Client: My target is an MmcQ family protein from Kingella kingae: MAGTTHRPTIWCIARIFVDKIPTYAVYRHSSNRKWFAIVMQIAGTQIGLDDVDNLAVVNVKLLPEWITQLSGQHGFAPAYHMNKKHWLSVRLDNTLPSSQIVDLLKTGFEQTR

My starting nanobody is: QLQLQESGPGLVKPSETLSLTCTVSGGSISGGYVMLSWIRQPPGKGLEWIGHILFGRYAYYNPSLKNRVTISVDTSKNQFSLKLSSVTAADTAVYYCAREETDDDYYYSRGQGTLVTVSS

Where do they meet?

Consultant: The site includes strand residues such as target Arg28, Met40 and Lys61, and loops bearing target Tyr24, Arg33 to Trp35, and His81 to Asn83. Numbering is sequential along each chain, without an antibody scheme. Every structure and outcome here is predicted rather than measured. Each step mutates the baseline, our best binder so far.

Client: Binder Val34 grazes target Trp35, and binder Tyr60 rests on target Tyr24. Which binds more strongly, p.Val34Ile with p.Tyr60Leu or the baseline?

Consultant: The baseline, by prediction. The variant has no reliable pose. Losing an aromatic pairing may hurt, but either mutation could be responsible.

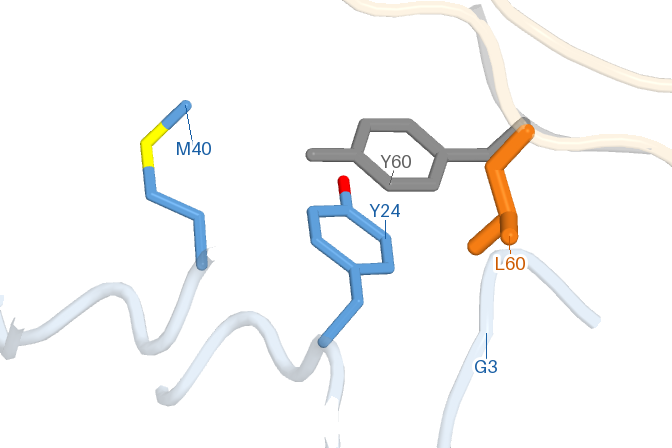
Binder p.Tyr60Leu, overlaid on the earlier pose, with the old side chain gray, the new one orange, and target Gly3, Tyr24 and Met40 blue. Here and below, any dashes link polar atoms that lie close in one sampled model; the description keeps to bonds found in a majority of the models.

Client: In CDR3, Thr102 hydrogen-bonds to target Trp35's backbone, and Tyr106 lies against target Arg33 and Lys34. Do p.Thr102Leu and p.Tyr106Thr together leave binding intact?

Consultant: No, predicted binding suffers badly, and placement is uncertain. Leucine's side chain cannot hydrogen-bond and threonine covers less surface than tyrosine; both may matter.

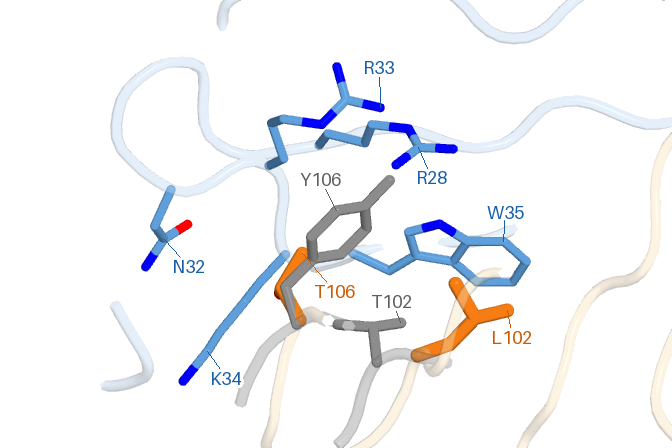
Binder p.Thr102Leu and p.Tyr106Thr near target Arg33, Lys34 and Trp35.

Client: Then p.Thr102Asn alone, at that same contact with target Trp35: keep or toss?

Consultant: Keep; predicted binding improves, making this the baseline. Binder Asn102 retains those contacts, hydrogen-bonds to target Lys61, and bonds through its backbone to target Trp87. Its amide probably reaches more polar partners than threonine's hydroxyl.

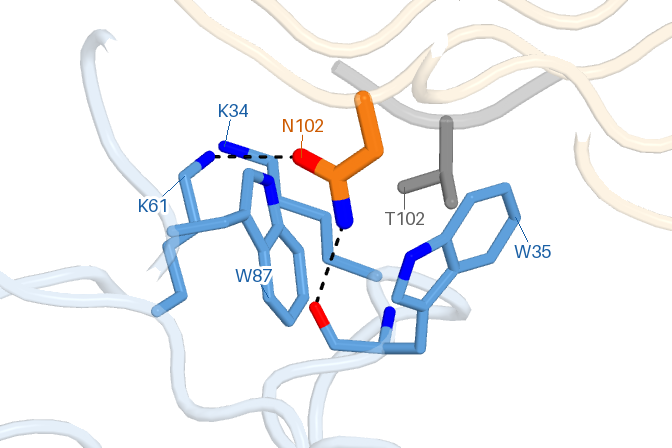
Binder p.Thr102Asn near target Trp35, Lys61 and Trp87.

Client: Binder Leu36 and Ala59 have no lasting target contact. With p.Leu36Trp and p.Ala59Thr, do we lose affinity?

Consultant: Yes, modelled affinity falls. Binder Trp36 still makes no steady contact, and binder Thr59 only brushes target Tyr24, so their contacts explain little.

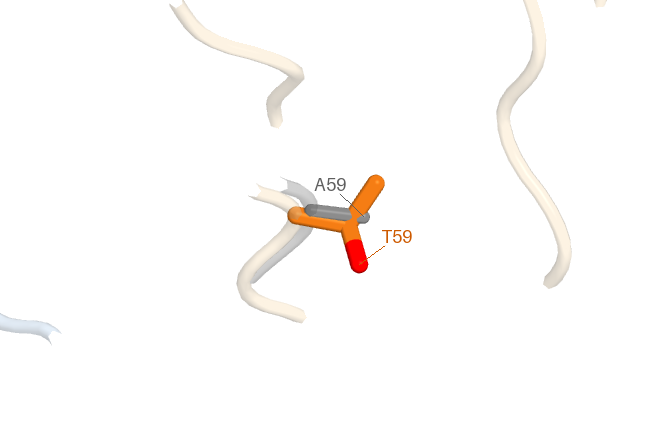
Binder p.Ala59Thr, with the old binder overlaid on the new pose and no target residue close enough to draw.

Client: Rank p.Leu36Trp alone, at that noncontacting position, against the baseline.

Consultant: The baseline is predicted to bind far more strongly, and the variant finds no convincing pose. Bulky tryptophan may disturb the nanobody's own packing beneath CDR1.

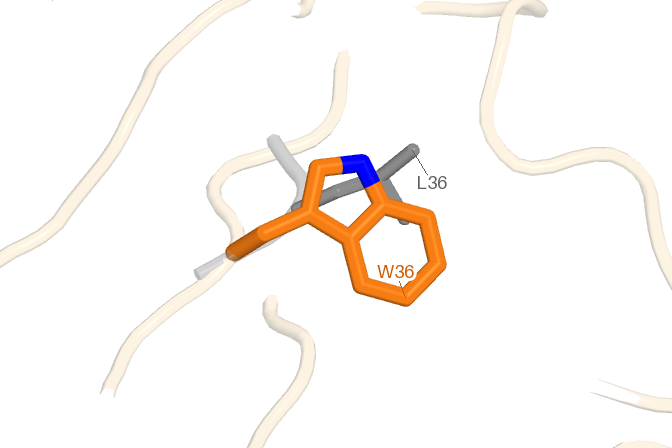
Binder p.Leu36Trp, with no target residue close enough to draw.

Client: Binder Asn102 bonds to target Trp35, Lys61 and Trp87. Does p.Asn102Pro leave binding intact?

Consultant: No, it severely impairs predicted binding, leaving no trustworthy pose. Proline lacks both the side-chain amide and the backbone NH, and its rigidity probably distorts CDR3.

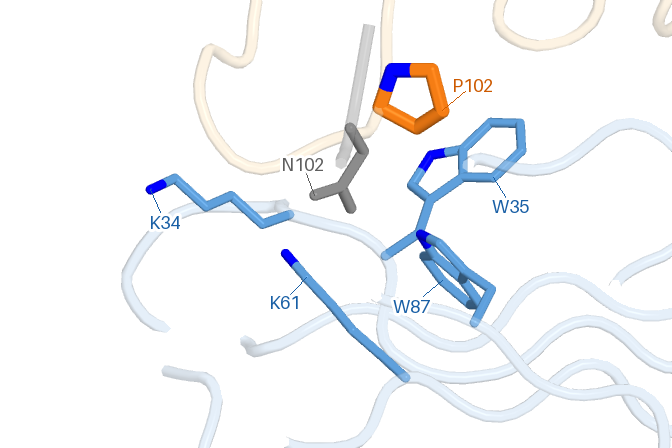
Binder p.Asn102Pro near target Trp35, Lys61 and Trp87.

Client: Binder Glu100 forms a salt bridge with target Arg28 and leans on target Trp35. Keep or toss p.Glu100Met?

Consultant: Toss; computed binding worsens sharply, and the pose is unresolved. Methionine offers similar length without charge, suggesting that the salt bridge matters.

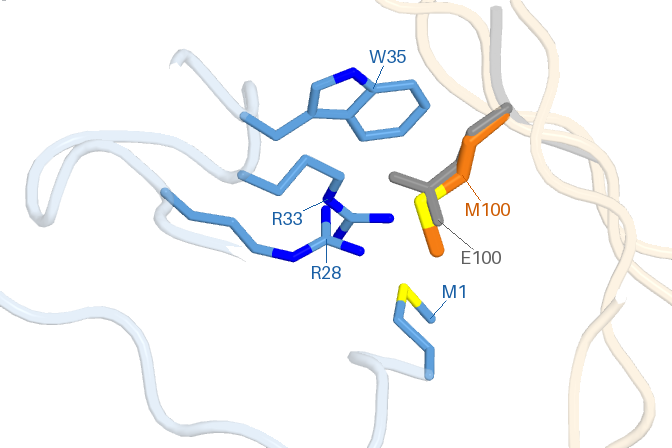
Binder p.Glu100Met, overlaid on the earlier pose, near target Arg28 and Trp35.

Client: Binder Tyr33 now rests on target Trp87, while binder Arg57 touches and hydrogen-bonds to target His81. Do p.Tyr33Ser and p.Arg57Glu cost affinity?

Consultant: No, we gain predicted affinity, and both enter the baseline. Binder Ser33 skims target Trp35 and the loop around target Met82, while binder Glu57 keeps the hydrogen bond. Less crowding or a more suitable charge could explain it.

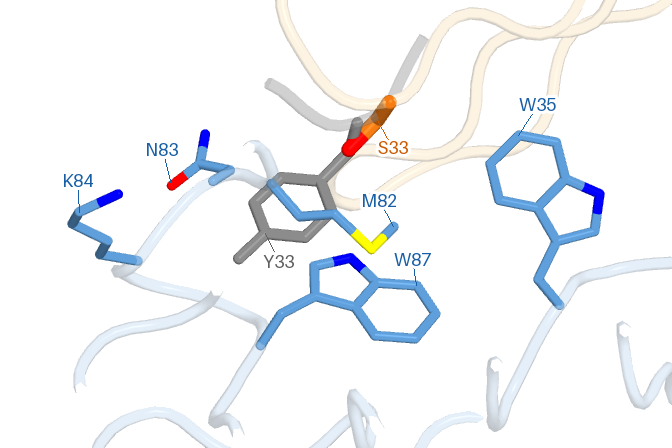
Binder p.Tyr33Ser near target Trp35, Met82, Asn83 and Trp87.

Client: Binder Tyr60 meets target Tyr24, and binder Asn102 bonds to target Trp35 and Trp87. How does p.Tyr60Trp with p.Asn102Ile rank?

Consultant: Far below the baseline in predicted binding, with no dependable pose. Isoleucine removes the polar amide and tryptophan may be too large, but their effects are inseparable here.

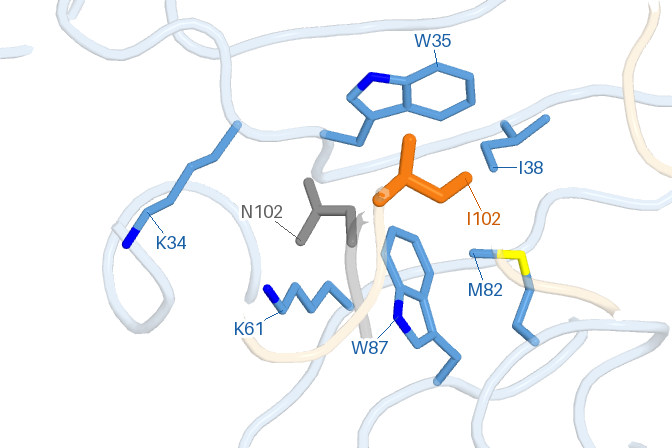
Binder p.Asn102Ile near target Trp35, Lys61 and Trp87.

Client: In CDR2, Leu54 sits against target Tyr24. Does p.Leu54Trp preserve binding?

Consultant: No, modelled binding weakens. The tryptophan also reaches target Ile38, Met40 and Met82, but binder Phe55 loses both methionines and binder Glu57 loses its bond to target His81. The larger ring seems to displace its neighbours.

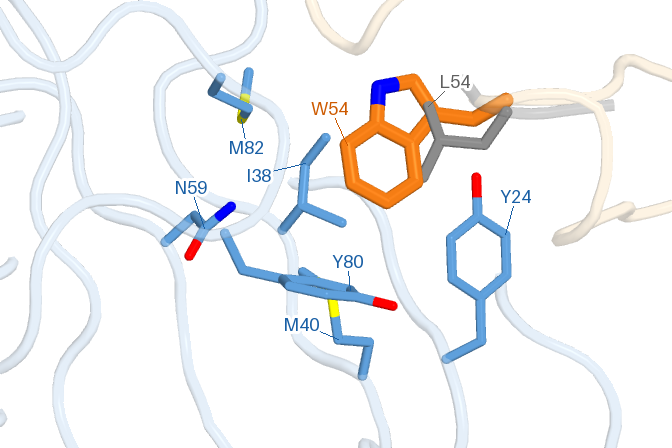
Binder p.Leu54Trp near target Tyr24, Ile38, Met40 and Met82.

Client: Binder Ala59 has no steady partner, and binder Tyr106 lies along target Arg33 and Lys34. Keep or toss p.Ala59Thr with p.Tyr106Arg?

Consultant: Keep; binding is predicted to improve, and both join the baseline. Binder Thr59 grazes target Tyr24, while binder Arg106 sits near the like charges of target Arg28 and Arg33, hardly an obvious benefit. New hydrogen bonds elsewhere may help: binder Glu57 to target Tyr80, and binder Asn102 to target Arg33's backbone.

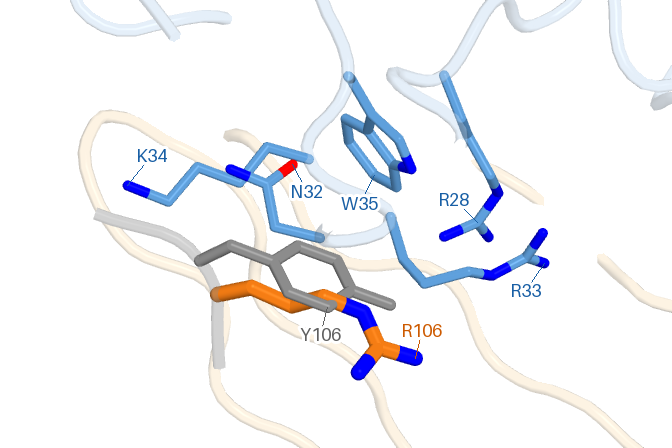
Binder p.Tyr106Arg near target Arg28, Arg33 and Lys34.

Client: Binder Ser33 skims target Trp35 and His81 to Asn83, and binder Arg106 touches target Arg33. If we revert both, with p.Ser33Tyr and p.Arg106Tyr, do we lose affinity?

Consultant: Yes, predicted affinity falls steeply. Binder Tyr33 presses on target Met82 and Asn83, and binder Tyr106 regains its old contacts, but binder Asp104 loses its salt bridge and backbone bond to target Lys61. Added bulk may unsettle CDR3.

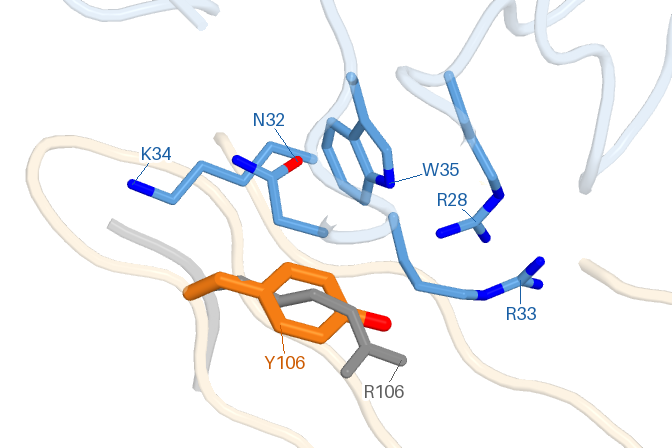
Binder p.Arg106Tyr near target Arg28, Arg33 and Lys34.

Client: Which is stronger, the baseline or p.Arg106Tyr alone, at that contact with target Arg33?

Consultant: Neither; they are predicted to be about equivalent, so binder Arg106 stays. Tyrosine again covers target Arg33 and Lys34. This implicates binder Tyr33 in the previous loss, and suggests that binder Thr59 supplies the gain before that, despite its faint contact.

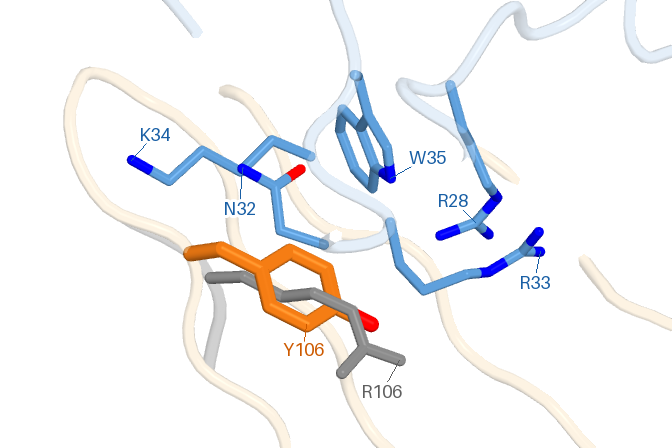
Binder p.Arg106Tyr with target Arg28 and Asn32 to Trp35.

Client: Binder Ser33 makes only light contacts, while binder Asn102 bonds to the backbone of target Arg33 and Trp35. Does binding stay intact with p.Ser33Gly and p.Asn102Ser?

Consultant: No, computed binding is much weaker. Binder Gly33 gains a backbone bond to target His81, but binder Ser102 rests on target Trp35 and Trp87 without asparagine's bonds. Serine may be too short, or glycine too flexible.

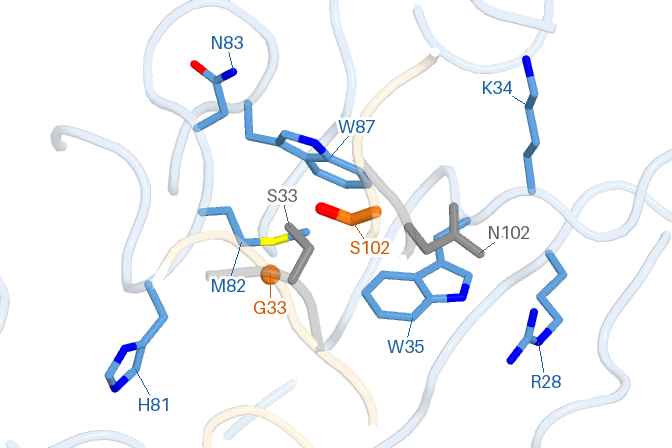
Binder p.Ser33Gly and p.Asn102Ser near target Trp35, His81 and Trp87.

Client: Binder Leu54 now nestles among target Tyr24, Trp35 and Ile38, and binder Asn102 holds the target's backbone. Keep or toss p.Leu54Val with p.Asn102Trp?

Consultant: Toss; predicted binding is far worse, without a credible pose. Valine may underfill the hydrophobic patch, while tryptophan may crowd a polar site.

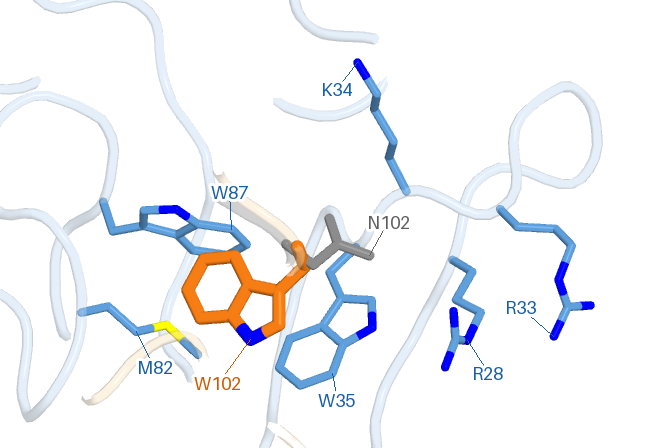
Binder p.Asn102Trp near target Arg33, Lys34, Trp35 and Trp87.

Client: Binder Met35 contacts target Val26 and Trp35, and binder Tyr60 covers target Ala2, Gly3 and Tyr24. Do we lose affinity with p.Met35Ile and p.Tyr60Asn?

Consultant: Yes, expected affinity drops. Binder Ile35 no longer reaches target Val26, and binder Asn60 keeps target Tyr24 while hydrogen-bonding to target Thr4. That bond probably cannot repay the lost packing.

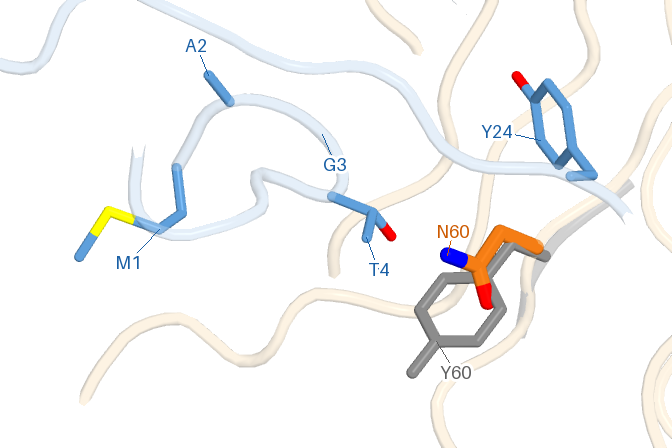
Binder p.Tyr60Asn near target Ala2, Gly3, Thr4 and Tyr24.

Client: Binder Phe55 lies against target Met40, His81 and Met82, and binder Asp105 forms a salt bridge with target Lys34. Rank p.Phe55Tyr with p.Asp105Arg against the baseline.

Consultant: The baseline is predicted to be much stronger. Binder Tyr55 keeps the same partners, but the pose shifts and binder Arg105 scarcely meets target Lys34. Charge reversal is a plausible cause, though the added hydroxyl may contribute.

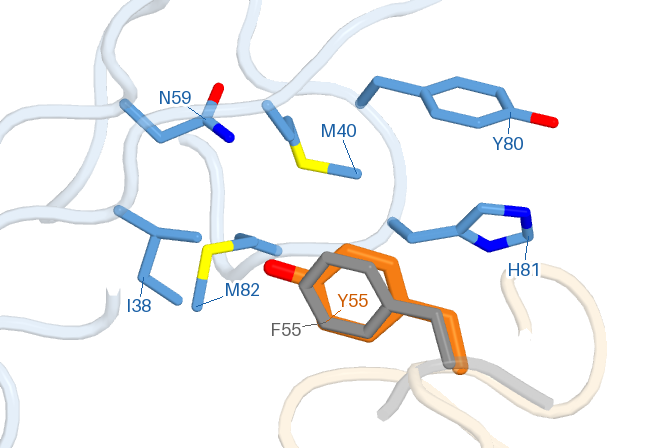
Binder p.Phe55Tyr near target Met40, His81 and Met82.

Client: Binder Ser33 brushes target Trp35 and Met82, and binder Glu57 hydrogen-bonds to target Tyr80 and His81. Do p.Ser33Val and p.Glu57Phe leave binding intact?

Consultant: No, they impair modelled binding. Binder Val33 settles against target Trp35 and Met82, but binder Phe57 only grazes target Gln46 and His81. The lost hydrogen bonds may outweigh the new packing.

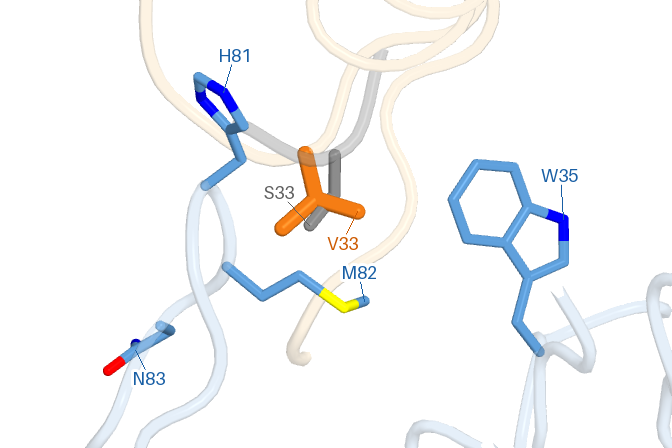
Binder p.Ser33Val near target Trp35, His81, Met82 and Asn83.

Client: Which design comes out best?

Consultant: The one carrying p.Tyr33Ser, p.Arg57Glu, p.Ala59Thr, p.Thr102Asn and p.Tyr106Arg. It has a confidently modelled interface and is predicted to bind far better than the start: QLQLQESGPGLVKPSETLSLTCTVSGGSISGGSVMLSWIRQPPGKGLEWIGHILFGEYTYYNPSLKNRVTISVDTSKNQFSLKLSSVTAADTAVYYCAREENDDDRYYSRGQGTLVTVSS

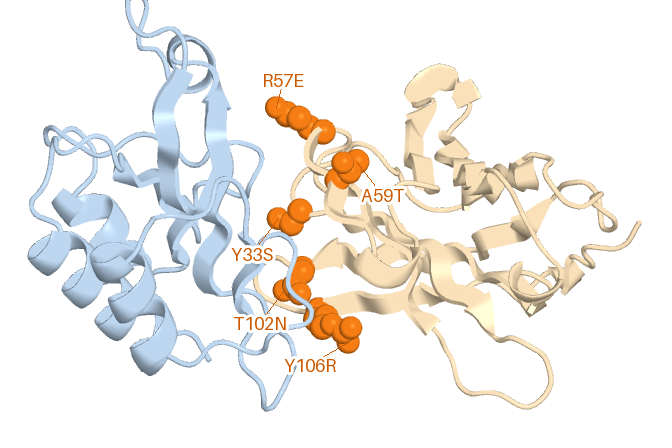
The final complex, target pale blue and binder pale orange, with side chains that differ from the start as orange spheres.

Client: What does this target want from a binder?

Consultant: The predictions favor an acidic CDR3 facing the target's basic residues: binder Glu100, Asp104 and Asp105 pair with target Arg28, Lys61 and Lys34, respectively. Asparagine does best among the residues tried at binder position 102, probably because it hydrogen-bonds to the target's backbone.

They also favor fitted hydrophobic packing, with binder Met35 and Leu54 around target Trp35, and the rings of binder Phe55, Tyr58 and Tyr60 across target Tyr24, Met40 and Met82. The binder fares best with small serine at 33, hydrogen-bonding glutamate at 57 and threonine at 59, while 106 accepts arginine or tyrosine.

In the binder, they argue against tryptophan at 36 or 54, tyrosine at 33, proline at 102 and losing the charge at 100. Replacing binder Tyr60 or reversing the charge of binder Asp105 also looks risky, though that evidence comes only from paired mutations.